User: The target is an Archease domain-containing protein from the Terrabacteria group, and the starting design is a 66-residue minibinder.

Target: MVVRPLDHTADVGFALEAQSLEELFQAALKGLLDVMFTAPPQGGRKRRHLRLFAEDLETLLVRFLNELIYLIQTKGFVPGRARIRVEEEEGGYRLTATLFGEPFQERFGFQGEVKSATFHGLSVRKEDGRWKAQVILDV

Starting design: QYDDDDDAERRARYERAREVFSERFRELRRAARGADAAERARFSPLMFRLMMRFRRAVFDPDALER

How does the binder sit?

Model: It lays two helices against the target. On helix 1, Arg11 forms a salt bridge with target Glu67, and Tyr14 rests against target Tyr70 and Thr74. Further along, Arg18, Phe25 and Arg29 follow the target's stretch from Gly112 to Lys115. On helix 2, Met47, Phe48, Met51 and Met52 cover the region around target Phe104 and Phe110, while Arg55, Val58 and Phe59 lie by target Gln73 and Thr74. Every residue mentioned with a number above 66 is the target's, and the rest are the binder's.

All structures and binding outcomes here are computed, not measured.

User: For the first round, describe in a phrase what D7E, R18Q and R33E do to binding.

Model: A large predicted improvement. On helix 1, Gln18 keeps the hydrogen bond that Arg18 makes to the backbone of target Lys115, without pressing a positive side chain against that lysine. Glu7 grazes target Tyr70, loop position 33 stays out of contact, and binder Arg26 gains a salt bridge with target Asp138. Less charge repulsion is a plausible cause, though no substitution is tested alone. This becomes the parent sequence, the best so far and the base for further substitutions.

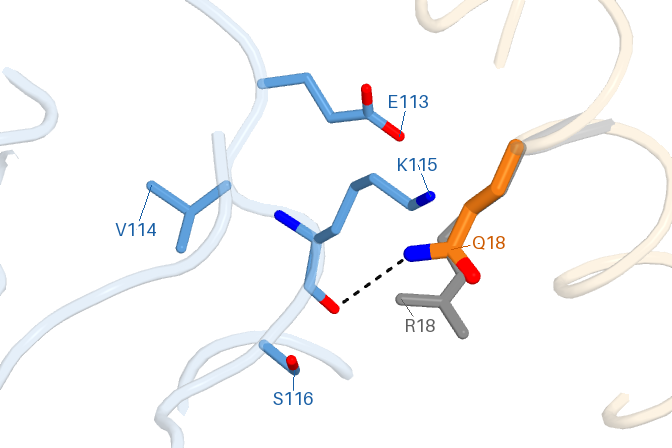
R18Q beside target Glu113, Val114, Lys115 and Ser116, with the old side chain gray, the new one orange and target residues blue. Each close-up shows one of several predicted models, with close polar atoms joined by dashes; the description keeps to bonds found in a majority of the models.

User: Briefly: E7L with R11K, and binding?

Model: They impair it greatly in the prediction. Arg11 pairs with target Glu67 and leans on Tyr70, whereas Lys11 does neither, and Leu7 loses the light touch on Tyr70. Lysine keeps the charge, so arginine's reach and flat guanidinium group may be what this site needs. The parent sequence stays.

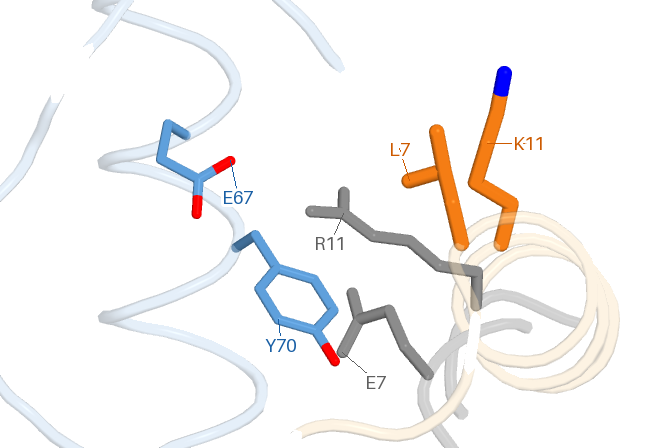
R11K and E7L with target Glu67 and Tyr70.

User: Does M51E with F59L improve binding, or is it a liability?

Model: It's a serious predicted liability and is dropped. On helix 2, Glu51 still meets target Phe104 and Phe110 and hydrogen-bonds to Gln73, but binder Tyr14 loses its own bond to Gln73. Leu59 gives up Phe59's contact with target Thr74. Putting a carboxylate in methionine's place against aromatic rings probably carries a desolvation cost.

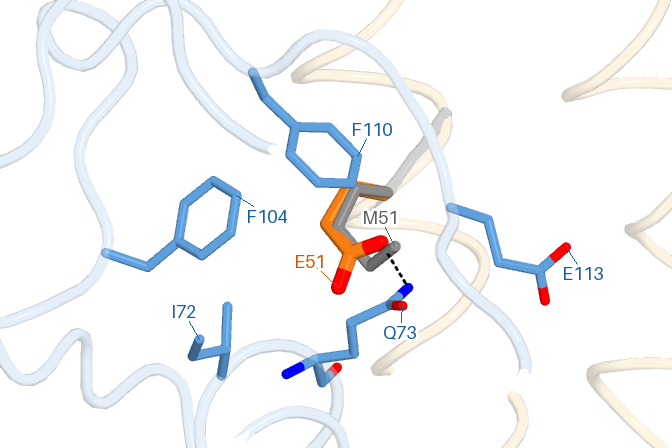
M51E among target Gln73, Phe104, Phe110 and Glu113.

User: If we make S22G and F25L, do we lose affinity?

Model: Yes, predicted affinity falls sharply, and the variant has no reliable placement on the target. In the parent sequence, which stays, Ser22 hydrogen-bonds to target Glu113 and Phe25 lies across Phe110, Gly112 and Glu113. Glycine removes the hydroxyl and may loosen helix 1, while leucine lacks a flat face to lay on that loop.

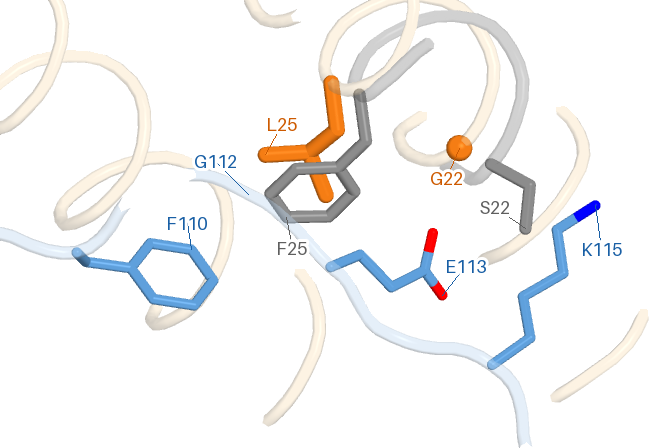
F25L and S22G near target Phe110, Gly112, Glu113 and Lys115.

User: Does the Y14W, F25L, R55K variant lose affinity for the target?

Model: Yes, much of the modelled affinity is lost, so it is set aside. Its pose is too uncertain to read new contacts from. Besides removing the Phe25 ring, it changes Tyr14, which hydrogen-bonds to target Gln73, and Arg55, which meets Gln73 from helix 2. Any of these could contribute.

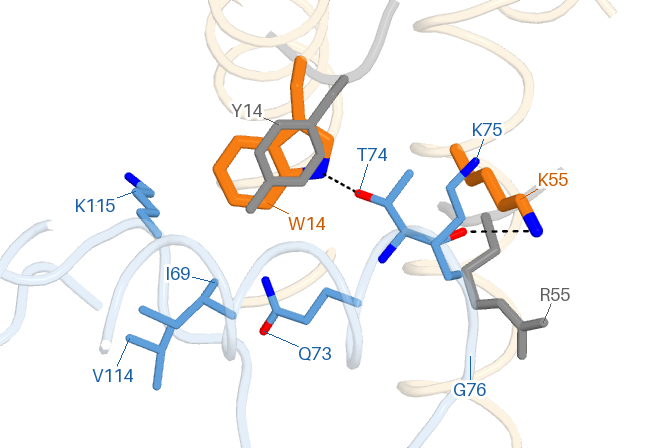
Y14W and R55K around target Gln73, Thr74 and Lys115.

User: Sum up the binding consequence of Q18W with F25W.

Model: A steep predicted decline, with no dependable pose, so the parent sequence stands. Gln18's bond to the target's Lys115 backbone and Phe25's fit over Gly112 both involve a close approach to the main chain. Tryptophan may be too bulky at either position.

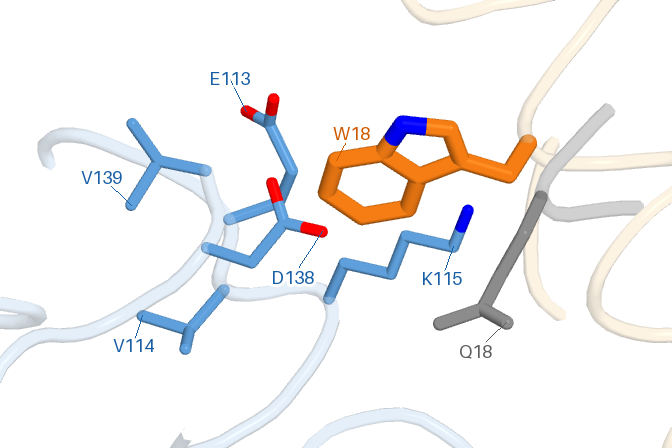
Q18W with target Glu113, Lys115, Asp138 and Val139.

User: In short: F25N, R29S and F48H, and binding?

Model: They are predicted to impair it severely and are not kept. In the parent sequence, Arg29 bonds to the backbone of target Glu113 and touches Val139, while Phe48 covers target Phe104, Gln105 and Glu106. No clear pose emerges, but serine probably lacks the reach, and polar residues at 25 and 48 would thin the hydrophobic faces of both helices.

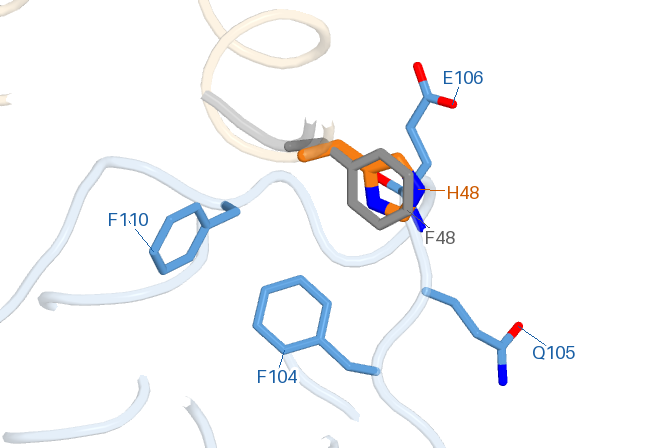
F48H, overlaid on the earlier design's pose, with target Phe104, Gln105, Glu106 and Phe110.

User: Do R29Y and F48Q help binding, or are they a liability?

Model: They're a major liability in the prediction, and the parent sequence holds. The binder cannot be placed with confidence. Tyrosine may not reproduce Arg29's bond to the target backbone, and glutamine offers target Phe104 a polar amide in place of a ring.

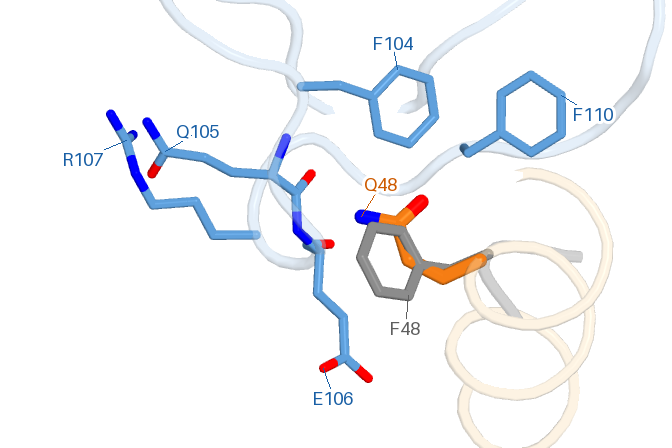
F48Q beside target Phe104 through Arg107 and Phe110.

User: If this round brings R10K, R29K and F48L, do we lose affinity?

Model: Yes, computed affinity drops a long way, leaving the pose unresolved and the parent sequence in place. Arg10 on helix 1 ordinarily rests on target Tyr70. The substitutions preserve charge at 10 and 29 and hydrophobicity at 48, which suggests that shape or hydrogen-bond geometry matters at one or more of them.

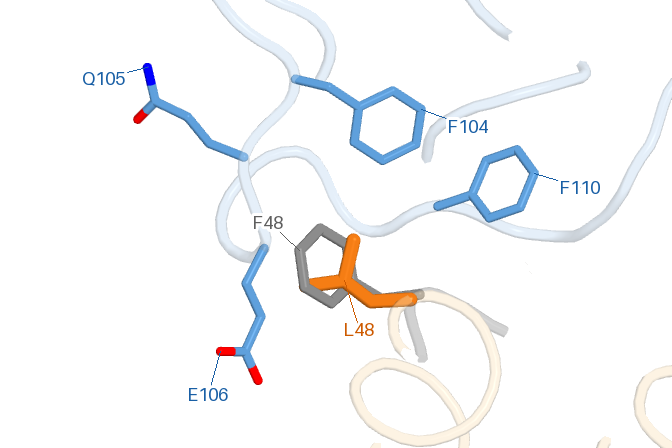
F48L with target Phe104, Gln105, Glu106 and Phe110.

User: Does the R11W, F25R, R29T variant lose affinity?

Model: Yes, a large loss is predicted, with no trustworthy pose, and it is discarded. Tryptophan cannot replace Arg11's salt bridge to target Glu67, Arg25 brings charge to where a ring meets target Phe110, and Thr29 is probably too short to reach the Glu113 backbone.

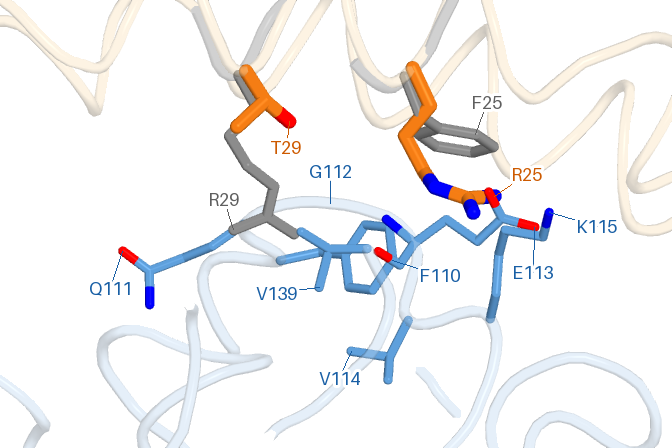
F25R and R29T, overlaid on the earlier design's pose, with target Phe110 through Lys115 and Val139.

User: Describe the effect of R10L with F25L.

Model: A marked decline in predicted binding, so neither carries forward. The parent's Arg10 sits on target Tyr70 and its Phe25 on the Gly112 loop, but the leucines' contacts are uncertain. Every variant replacing Phe25 has fared badly, which points to that ring, although it never changes alone.

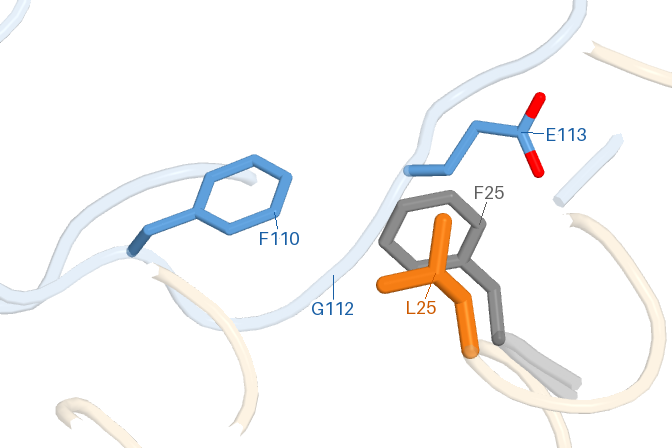
F25L beside target Phe110, Gly112 and Glu113.

User: Briefly: M52E with F59A, and binding?

Model: They improve it in the prediction, giving a new parent sequence. Met52's contact with target Phe104 and Phe59's with Thr74 both disappear, as does the salt bridge from binder Arg26 to target Asp138. Meanwhile Arg55, between the substitutions on helix 2, gains contact with target Gly76 and Phe104. The changes may let that arginine settle more closely.

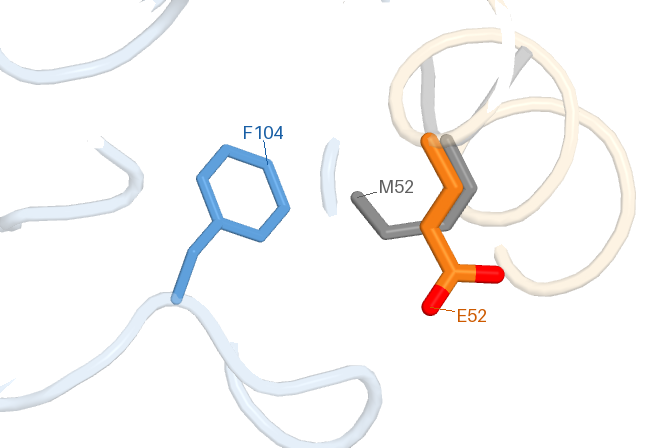
M52E with target Phe104.

User: Do R29L, F48Q and R55Q improve binding, or are they a liability?

Model: They're a heavy predicted liability and are left behind. The parent's Arg55 spans target Gln73, Thr74, Gly76 and Phe104, which the shorter glutamine may not manage. Leu29 has no side-chain donor for the Glu113 backbone, and the Phe48 ring is gone. With no settled pose, these remain inferences.

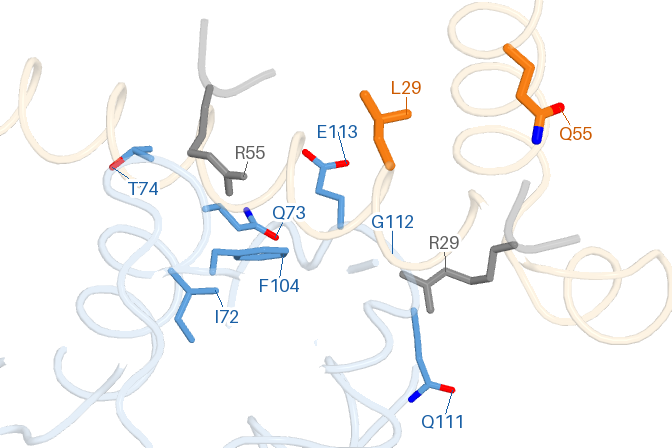
R55Q and R29L, overlaid on the earlier design's pose, near target Gln73, Thr74, Phe104 and Glu113.

User: If we make Q18H and R26H, do we lose affinity?

Model: No, predicted affinity is about the same. His18 trades glutamine's bond to the target's Lys115 backbone for one to Glu113, and lies against both residues. His26 removes a positive charge near Lys115 and bonds to the backbone of target Val139. This polar edge seems to accept alternative partners, but without a gain the parent sequence stays.

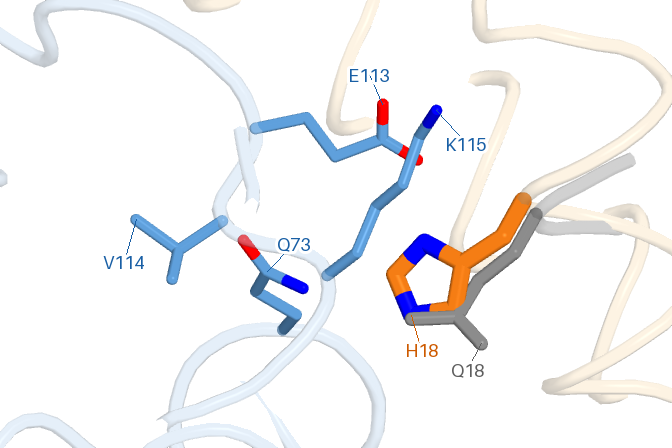
Q18H among target Gln73, Glu113, Val114 and Lys115.

User: Does the P45V, F48R variant lose affinity for the target?

Model: Yes, expected affinity is far lower, and it is not adopted. Val45 only brushes target Glu106, as proline does. Arg48 still meets target Phe104 and adds a salt bridge with Glu106, but loses Gln105, and binder Phe25 loses target Gly112. The new ion pair apparently cannot make up for the aromatic ring, though valine may share the blame.

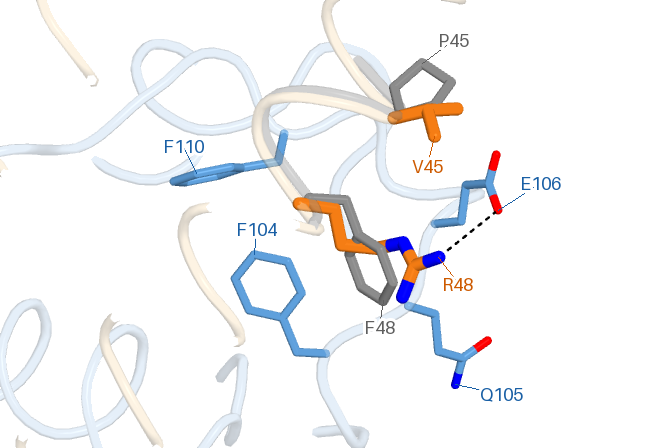
F48R and P45V with target Phe104, Gln105, Glu106 and Phe110.

User: In a phrase, what is the binding consequence of F43L with P45A?

Model: A predicted improvement, and this becomes the parent sequence. Position 43 makes no lasting target contact either way, Ala45 skims target Glu106 just as Pro45 does, and binder Met47 loses contact with target Gly112. The contacts don't explain the gain. Alanine may steady helix 2, or leucine may suit the binder's own packing.

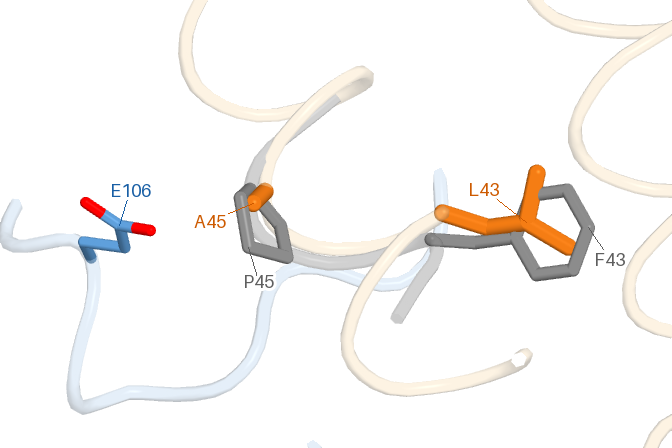
P45A and F43L with target Glu106.

User: In short: Q1N with E65D, and binding?

Model: No appreciable effect is predicted, so the parent sequence remains. Both substitutions shorten a side chain in a terminal loop while keeping its chemistry, and neither position engages the target before or after.

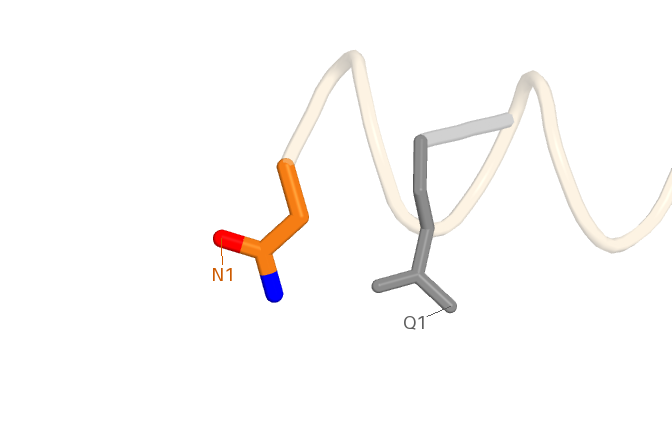
Q1N, with the old binder overlaid on the new pose and no target residue near enough to draw.

User: Does Q1N with F21Y improve binding, or is it a liability?

Model: Neither; it's computed to be about neutral and is not carried forward. Although position 21 lies on helix 1, neither ring makes sustained contact with the target, so the added hydroxyl seems to find no partner there. Asn1 also stays clear.

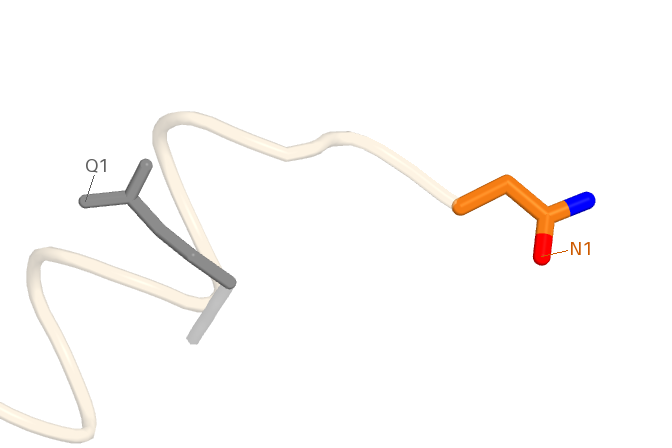
Q1N, with the old binder superimposed on the new pose and no target residue in range.

User: If we make Q1N, A8R and A35G, do we lose affinity?

Model: No, modelled affinity is roughly kept, and the parent sequence is unchanged. Arg8 adds charge to helix 1 and Gly35 adds flexibility to a loop, but like position 1, neither holds a target contact in its old or new form.

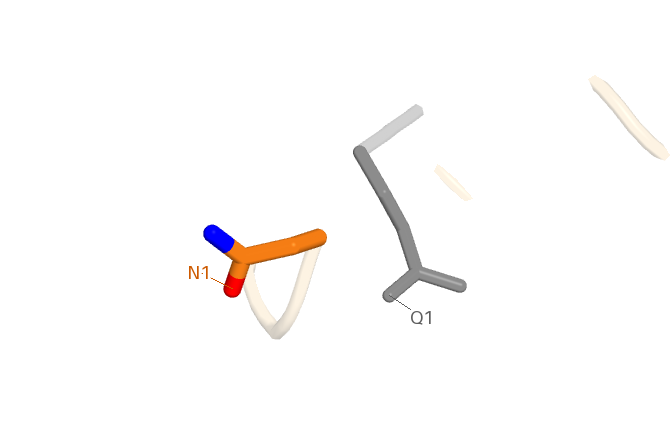
Q1N, with the old binder laid over the new pose and no target residue close by.

User: Which design is best overall?

Model: The one from the F43L and P45A round, which also carries D7E, R18Q, R33E, M52E and F59A. It is predicted to bind far better than the start, with a confidently modelled interface.

Its sequence: QYDDDDEAERRARYERAQEVFSERFRELRRAAEGADAAERARLSALMFRLMERFRRAVADPDALER

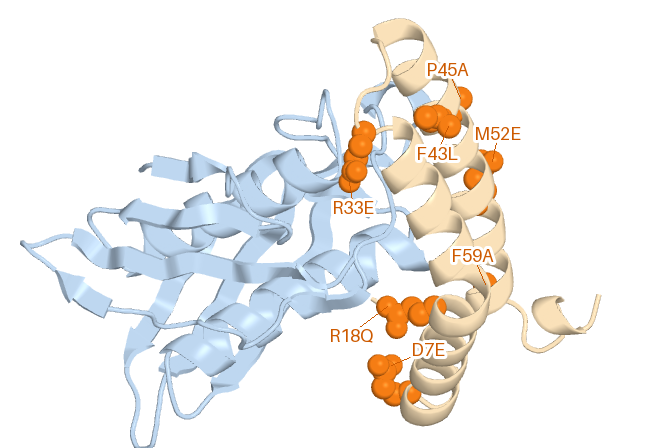
The whole final complex, with the target pale blue, the binder pale orange and side chains that differ from the start as orange spheres.

User: What does this target want from a binder?

Model: On helix 1, the predictions favor Arg10, Arg11 and Tyr14 around target Tyr70, with Arg11 pairing with Glu67. They favor a neutral hydrogen-bonding residue such as glutamine or histidine at 18, near target Lys115, followed by Phe25 against target Phe110 and Glu113, and Arg29 reaching the Glu113 backbone.

On helix 2, they favor hydrophobic Met47, Phe48 and Met51 over the target's Phe104 and Phe110 patch, with the long Arg55 extending across Gln73, Thr74 and Gly76. Glu52 with Ala59, and Leu43 with Ala45, are preferred as pairs despite making little contact themselves.

The predictions disfavor variants that put charge at 48 or 51, or that replace Phe25, Phe48 or the interface arginines at 10, 11, 29 and 55, even with similar residues such as leucine or lysine. Because the substitutions come in groups, each position's share is inferred. The most consistent advice is to preserve the phenylalanine rings at 25 and 48 and the arginines that reach the target around them.